# Fitting a helical minibinder to the sheet of ribosomal protein bS6

A protein surface that mixes hydrophobic side chains with charged ones poses a double problem: a binder must cover the former without stranding the latter away from water or a polar partner. The site on bacterial small ribosomal subunit protein bS6 was of this kind, with isoleucines and aromatic rings lying among arginines and glutamates on its strands, beside a loop bearing a tyrosine.

Target sequence: MVRMYETIVIVQPELGDDELKGLTAKVTDIIGSFKGVLHRLEDWGVRKLAYPVKKSVRGRYYYVRFDGDAPLIAELERRLRLDDKVLRYQSVKLEKEAAAPAPKAAPVESAPAVEAE

Starting minibinder, 83 residues: GEEERAEMAERIVRQFLRGAKSHLDRVRSNPGDEEEDRQNARILLFFFKEIKEQMGEYLSPDTREELKEVRAEVLALKRALSQ

The predicted pose of the binder on its target:
Amino acid sequence: MVRMYETIVIVQPELGDDELKGLTAKVTDIIGSFKGVLHRLEDWGVRKLAYPVKKSVRGRYYYVRFDGDAPLIAELERRLRLDDKVLRYQSVKLEKEAAAPAPKAAPVESAPAVEAE
Amino acid sequence: GEEERAEMAERIVRQFLRGAKSHLDRVRSNPGDEEEDRQNARILLFFFKEIKEQMGEYLSPDTREELKEVRAEVLALKRALSQ
Repeated sequence: MVRMYETIVIVQPELGDDELKGLTAKVTDIIGSFKGVLHRLEDWGVRKLAYPVKKSVRGRYYYVRFDGDAPLIAELERRLRLDDKVLRYQSVKLEKEAAAPAPKAAPVESAPAVEAE
Repeated sequence: GEEERAEMAERIVRQFLRGAKSHLDRVRSNPGDEEEDRQNARILLFFFKEIKEQMGEYLSPDTREELKEVRAEVLALKRALSQ
């Protein structure tokens, strides 16, 4: 069953751009390969942690909102757990089911073209 | 040992609760940027869940009850800001 999820990922605060791009690419690739739908991927920046984690007192927060099923969530969290740059992660299922798919662009109407500007 | 771990968890969580209450008070009396305040509320909810999962069994009943009460206030704030 497809559900809407929020995942917050906290990473080490001093990663370089290549490492950050690698992280965000990993997340988007997993979502895409499991036929999920990415709605938001937001960089909330570096902020203090509520308590020290792996000797860090700050972390860089990413917010991800997407549609997916249980296999997607399991693989996403498995990959995050193995990534040594990730301090913490947490997925939350949203109560609201994934919205019905927005209509794809409708086929072009074949009405006769007849208009003056 | 376990008693030392419980004392440390208790201290960490009480300090977290003071910060969460301070955030609630600030937003209620002097709202900042709505998006920033919403993000901060979500971050607090992240740590409420982390604390429950990682430290919940070590916390005193009073601290567990306070966690529950403050979490409910933070959740209500987040919902109001999403309107």

The binder's second helix lay against the strands, while its first and second helices both met the target loop at A50 and Y51. At each step, a script made substitutions in the running best. All structures and outcomes were computed, and none was measured experimentally.

## The second helix and the target's arginines

In step 1, binding with F47S+E50D was predicted to improve. Binder F47 had rested against target L49, A50, Y51 and Y61, whereas serine only grazed A50. The shorter acid at binder position 50 kept the salt bridge to target R88 and added packing and a hydrogen bond with target Y51. This may have outweighed the lost aromatic contacts, although neither substitution was tested alone. Both were carried forward.

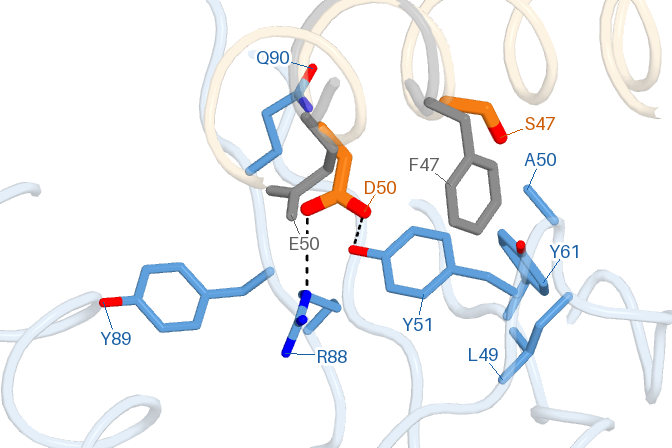
F47S+E50D is shown near target A50, Y51, Y61 and R88, with old side chains gray, new ones orange and target residues blue. These views use one predicted model apiece and draw its polar contacts as dashes; the description keeps to bonds found in a majority of the models.

The N40D+S47R variant of step 2 was expected to bind worse and was set aside. Binder D40 turned a hydrogen bond with target R47 into a salt bridge, and the new arginine reached target A50 and the backbone of K48. However, the binder shifted, separating its F16 from target A50 and its E36 from target R47. The local gains apparently did not repay these losses.

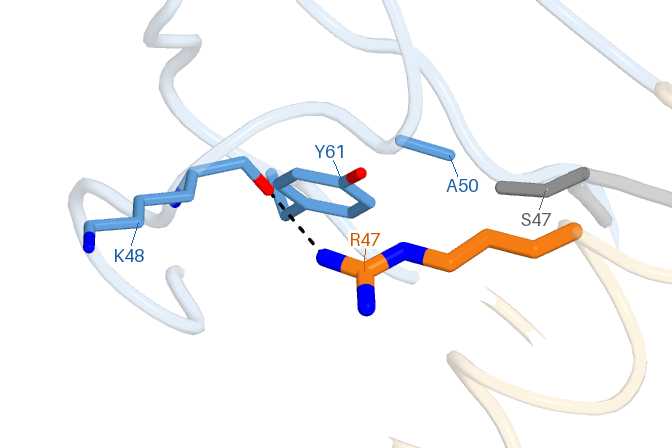
S47R is shown beside target K48, A50 and Y61.

Carrying E36L+Q39E+N40A+D50S in step 3, the binder was predicted to bind far worse than the running best. Binder E36, Q39 and N40 had all made polar contacts with target R47, and D50 had engaged target Y51 and R88. The variant could not be placed reliably, perhaps because both arginines lost partners at once.

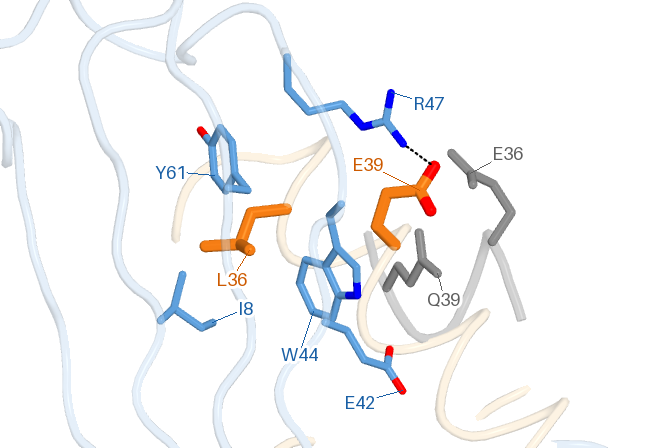
Q39E and E36L are shown with target E42, W44 and R47.

## The end of the second helix

Step 4 modeled P31E+Q54H, which appeared to enhance binding and was retained. Binder position 31, in a loop, had no lasting contact before or after, and H54 merely brushed target Y51 and R88, as glutamine had. Elsewhere, binder K78 gained a salt bridge to target E6, while F16 left target A50. Contacts at the substituted positions did not explain the gain.

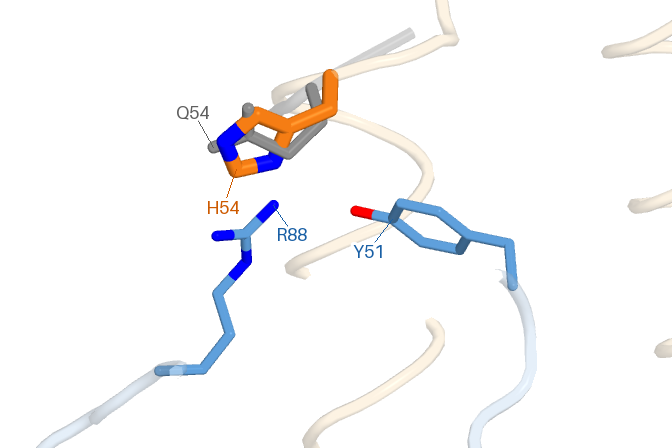
Q54H is shown beside target Y51 and R88.

When R26K+H54R was introduced in step 5, predicted binding weakened, so the running best stood. Binder position 26, on the first helix, stayed out of the interface. R54 pressed against target R88, suggesting that repulsion between the positive charges outweighed the closer packing.

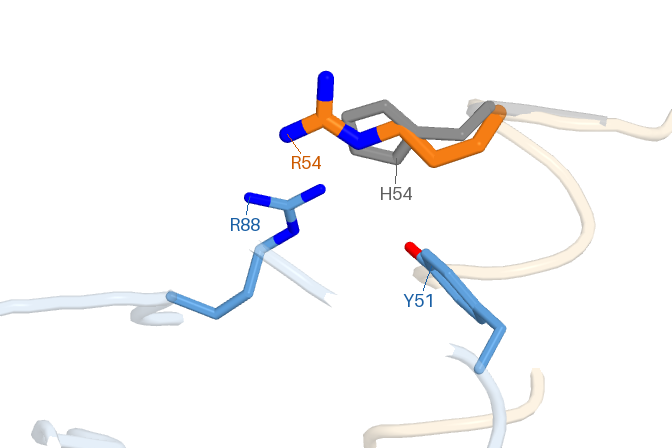
H54R is shown with target Y51 and R88.

Computed binding also worsened with H54R+M55L in step 6. The same arginines met, binder L55 hardly reached target Y51, on which methionine had rested, and binder K78 lost its bridge to target E6. The repetition strengthened the case against arginine at position 54 without isolating it.

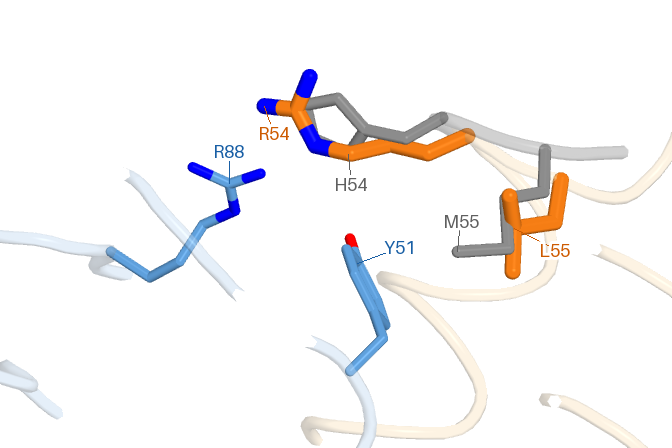
H54R+M55L is shown next to target Y51 and R88.

The Q39H+H54S variant of step 7 was predicted to bind far worse. No dependable bound arrangement emerged. Binder Q39 had lain against target W44 while hydrogen bonding to target R47, a dual role that a rigid imidazole might not reproduce, though the serine could also have contributed.

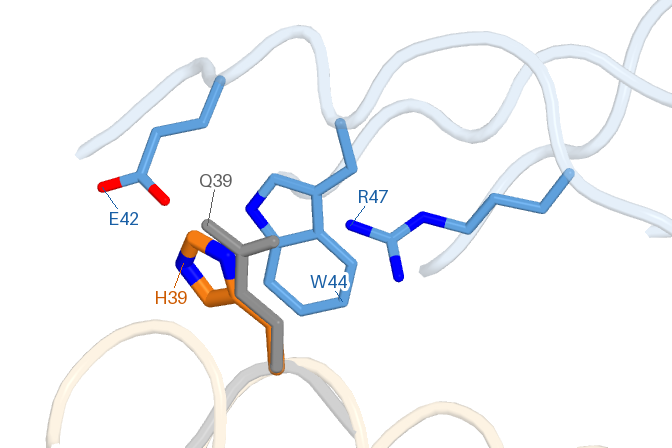
Q39H, overlaid on the earlier design's pose, is shown with target E42, W44 and R47.

## The hydrophobic patch on the sheet

With F46M+R79K in step 8, the binder was expected to bind far worse than the running best. Binder F46, midway along the second helix, had contacted target I8, I10, R88, Y89 and Q90, with a backbone hydrogen bond to Q90. Methionine kept all but the R88 contact, yet the binder moved: its I12 left target Y51, and its D50 lost the hydrogen bond and salt bridge. Since position 79, on the third helix, had no stable contact, loss of the flat ring seemed the likelier cause.

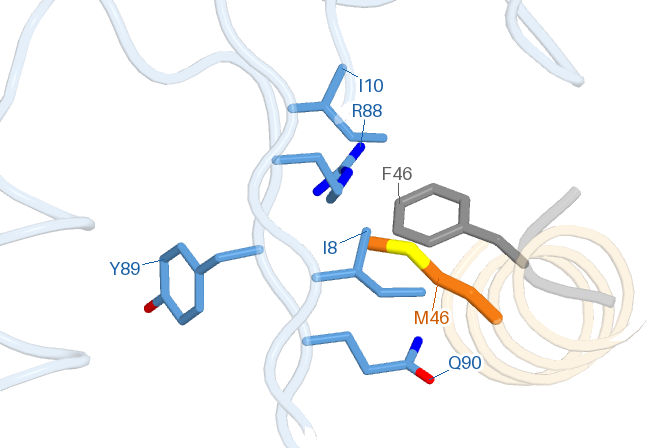
F46M is shown among target I8, I10, R88, Y89 and Q90.

Step 9 modeled F46Y+Q83I, which appeared to impair binding severely. Of phenylalanine's partners, tyrosine kept only target I8, and the binder's terminal residue lost its faint contact with target R40 and R65. In the displaced complex, binder E36 lost its bridge to target R47, and binder R42 its packing against target E6 and Y63. The added hydroxyl may have been hard to accommodate in this largely nonpolar patch.

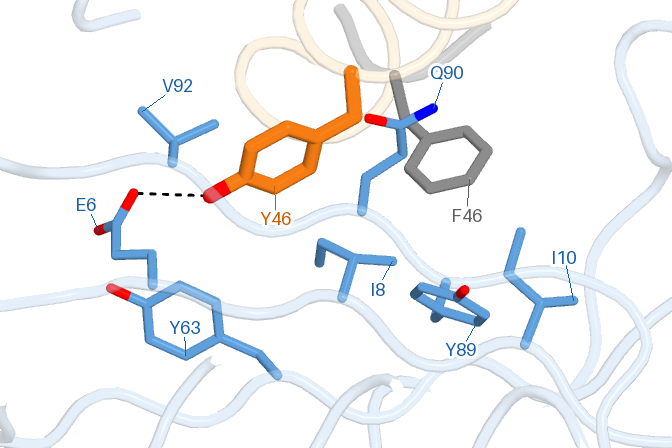
F46Y is shown with target E6, I8, I10, Y63 and Q90.

When F46L+D50S entered the running best in step 10, predicted binding was greatly weakened, and the binder's placement became uncertain. Leucine plausibly covered the patch less well than a ring, while serine could not form a salt bridge with target R88. The step 4 design remained the running best.

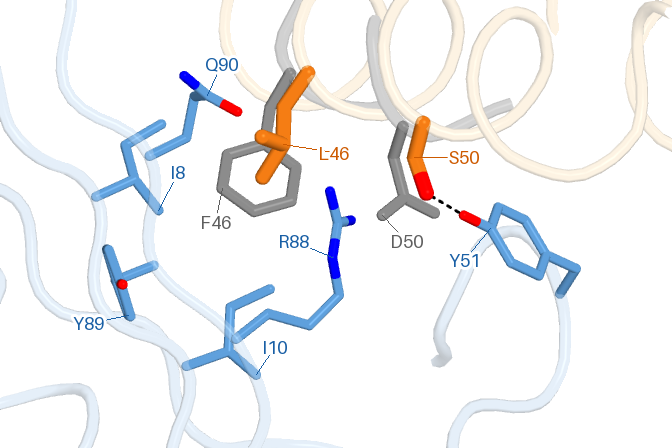
F46L+D50S is shown near target I8, I10, Y51 and R88.

## Contacts along the second helix

In step 11, modeled binding with N40A+H54Y worsened sharply. Alanine removed the hydrogen bond from binder position 40 to target R47, Y54 settled against target R88, and the binder shifted. Either the missing amide or the larger ring could have been responsible.

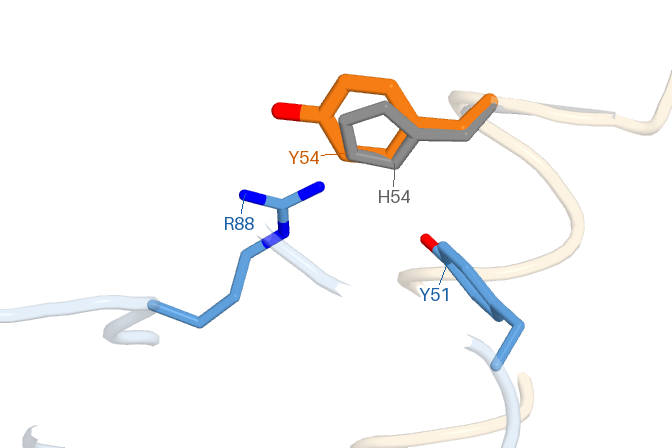
H54Y is shown with target Y51 and R88, the old binder overlaid on the new pose.

The R11A+M55L+S60T+L77E variant of step 12 was computed to bind far worse. Binder L55 still lay against target Y51, and the other substituted positions had no persistent target contact. Nevertheless, the binder moved, and target E6 lost its packing with binder R42 and its bridge to K78. An indirect effect, such as glutamate unsettling the third helix, was possible, but the contacts identified no cause.

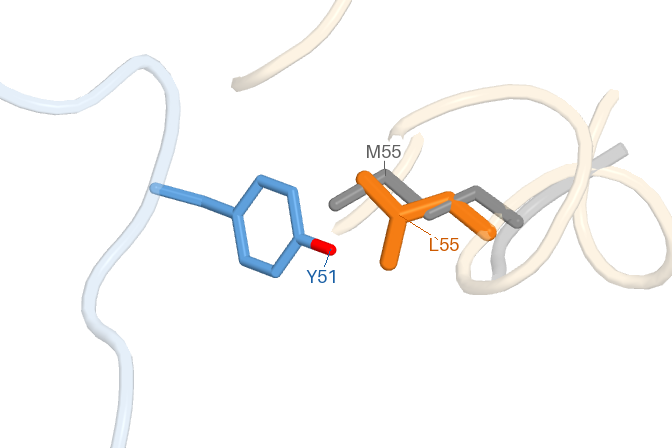
M55L is shown beside target Y51.

Carrying I12V+E35R+R42E+K49Y in step 13, the binder was predicted to fall far below the running best. Binder V12 and Y49 preserved contacts with target Y51 and Q90, respectively, and R35 removed an acid from beside target E42. Binder R42, however, had bridged to target E6, and its replacement set acid against acid, plausibly the main penalty. Binder F46 also lost its backbone hydrogen bond, although F16 regained target A50.

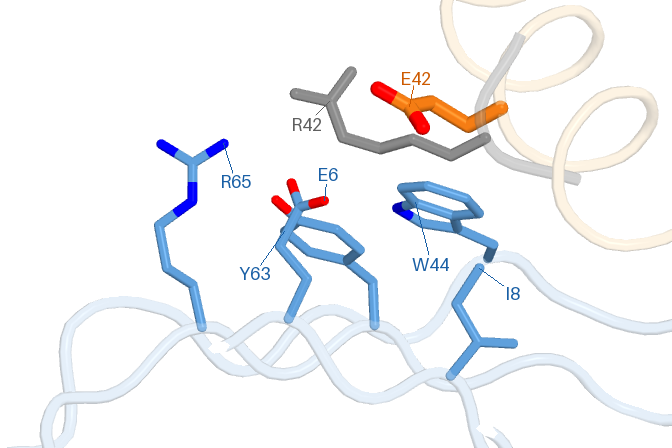
R42E is shown among target E6, W44, Y63 and R65.

Step 14 modeled N40M+F46T, which appeared to impair binding heavily. The complex could not be predicted with confidence. Methionine lacked the amide that had bonded to target R47, and threonine was presumably too small and polar to cover target I8 and I10.

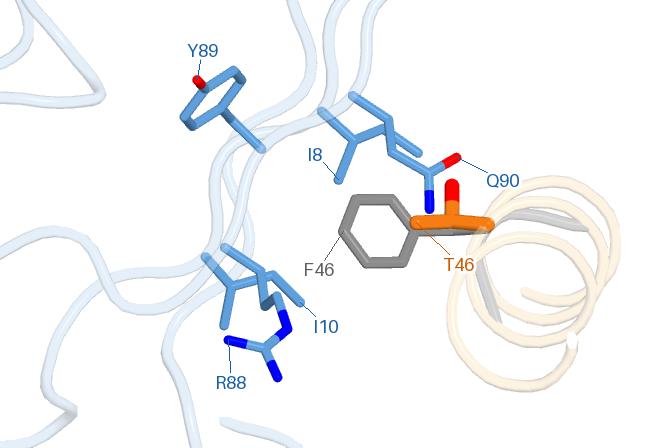
F46T, overlaid on the earlier design's pose, is shown with target I8, I10 and Y89.

When R42Q+R79K was introduced in step 15, predicted binding weakened, again leaving the running best unchanged. Binder Q42 still touched target W44 but offered target E6 only a hydrogen bond, and K79 stayed outside the interface. Together with step 13, this suggested a preference at binder position 42 for positive over neutral over negative.

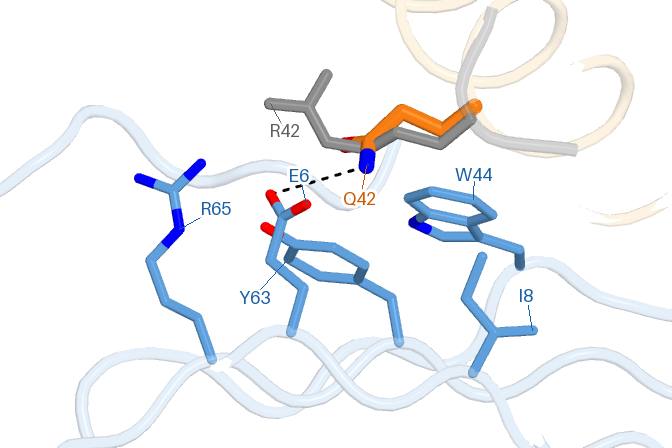
R42Q is shown with target E6, W44, Y63 and R65.

## The tyrosine loop and the adjoining sheet

In step 16, binding with I12W+E35R+R79H+S82D was predicted to improve, and all four substitutions were kept. On the first helix, binder W12 extended the contact with target Y51 to P52. Binder F16 and I51 regained target A50 and Y51, respectively, although K78 lost its salt bridge. Binder R35 replaced an acid near target E42 while scarcely touching it, and H79 and D82 made no lasting contact. Broader coverage of the loop and reduced repulsion may both have helped.

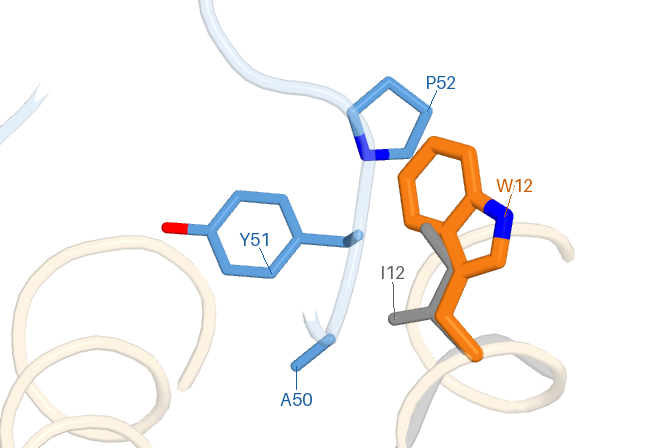
I12W is shown with target A50, Y51 and P52, the old binder overlaid on the new pose.

The I43S+L45N+F46T+H79L variant of step 17 was expected to bind far worse and was discarded. It gave no trustworthy complex. Binder I43 had nestled against target W44, R47 and Y61, whereas L45 and H79 had no regular target partners. Small polar residues at both 43 and 46 probably removed much of the nonpolar contact with the sheet.

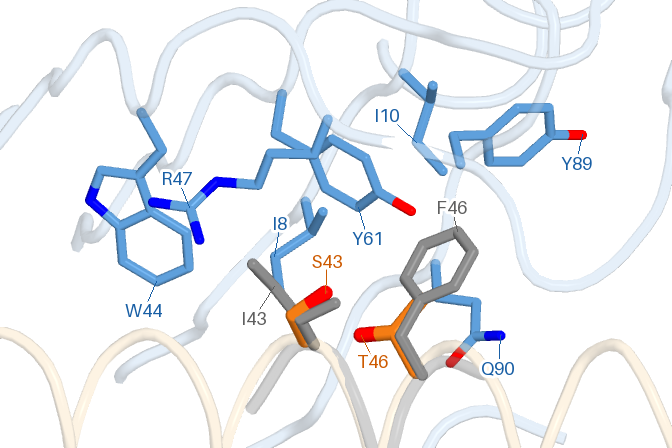
F46T and I43S, overlaid on the earlier design's pose, are shown with target I8, I10, W44, R47 and Y61.

## The interface as a whole

The best design overall came from step 16. It carried I12W+P31E+E35R+F47S+E50D+Q54H+R79H+S82D and was predicted to bind far better than the starting design, with a confidently modeled interface.

Final sequence: GEEERAEMAERWVRQFLRGAKSHLDRVRSNEGDEREDRQNARILLFSFKDIKEHMGEYLSPDTREELKEVRAEVLALKHALDQ

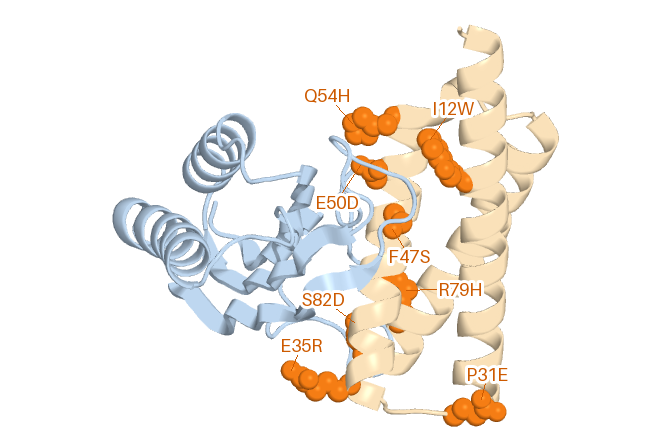
The final complex is shown with the target pale blue, the binder pale orange and side chains that differ from the start as orange spheres.

The predictions favored a binder whose second helix placed phenylalanine at 46 over target I8 and I10, with a hydrophobic neighbor such as I43 against target W44 and Y61. Around this center, they favored amides at binder positions 39 and 40 for target R47, arginine at 42 for target E6, and aspartate at 50 for target Y51 and R88, accompanied by a small residue at 47. The target loop was covered by the binder's large nonpolar W12, F16, I51 and M55, with H54 nearby against target R88.

The predictions argued against replacing binder F46, even conservatively, removing the positive charge at 42 or the amides at 39 and 40, and placing arginine at 54. Because substitutions always came in groups, each of these preferences remained an inference, best supported where different variants at one position agreed.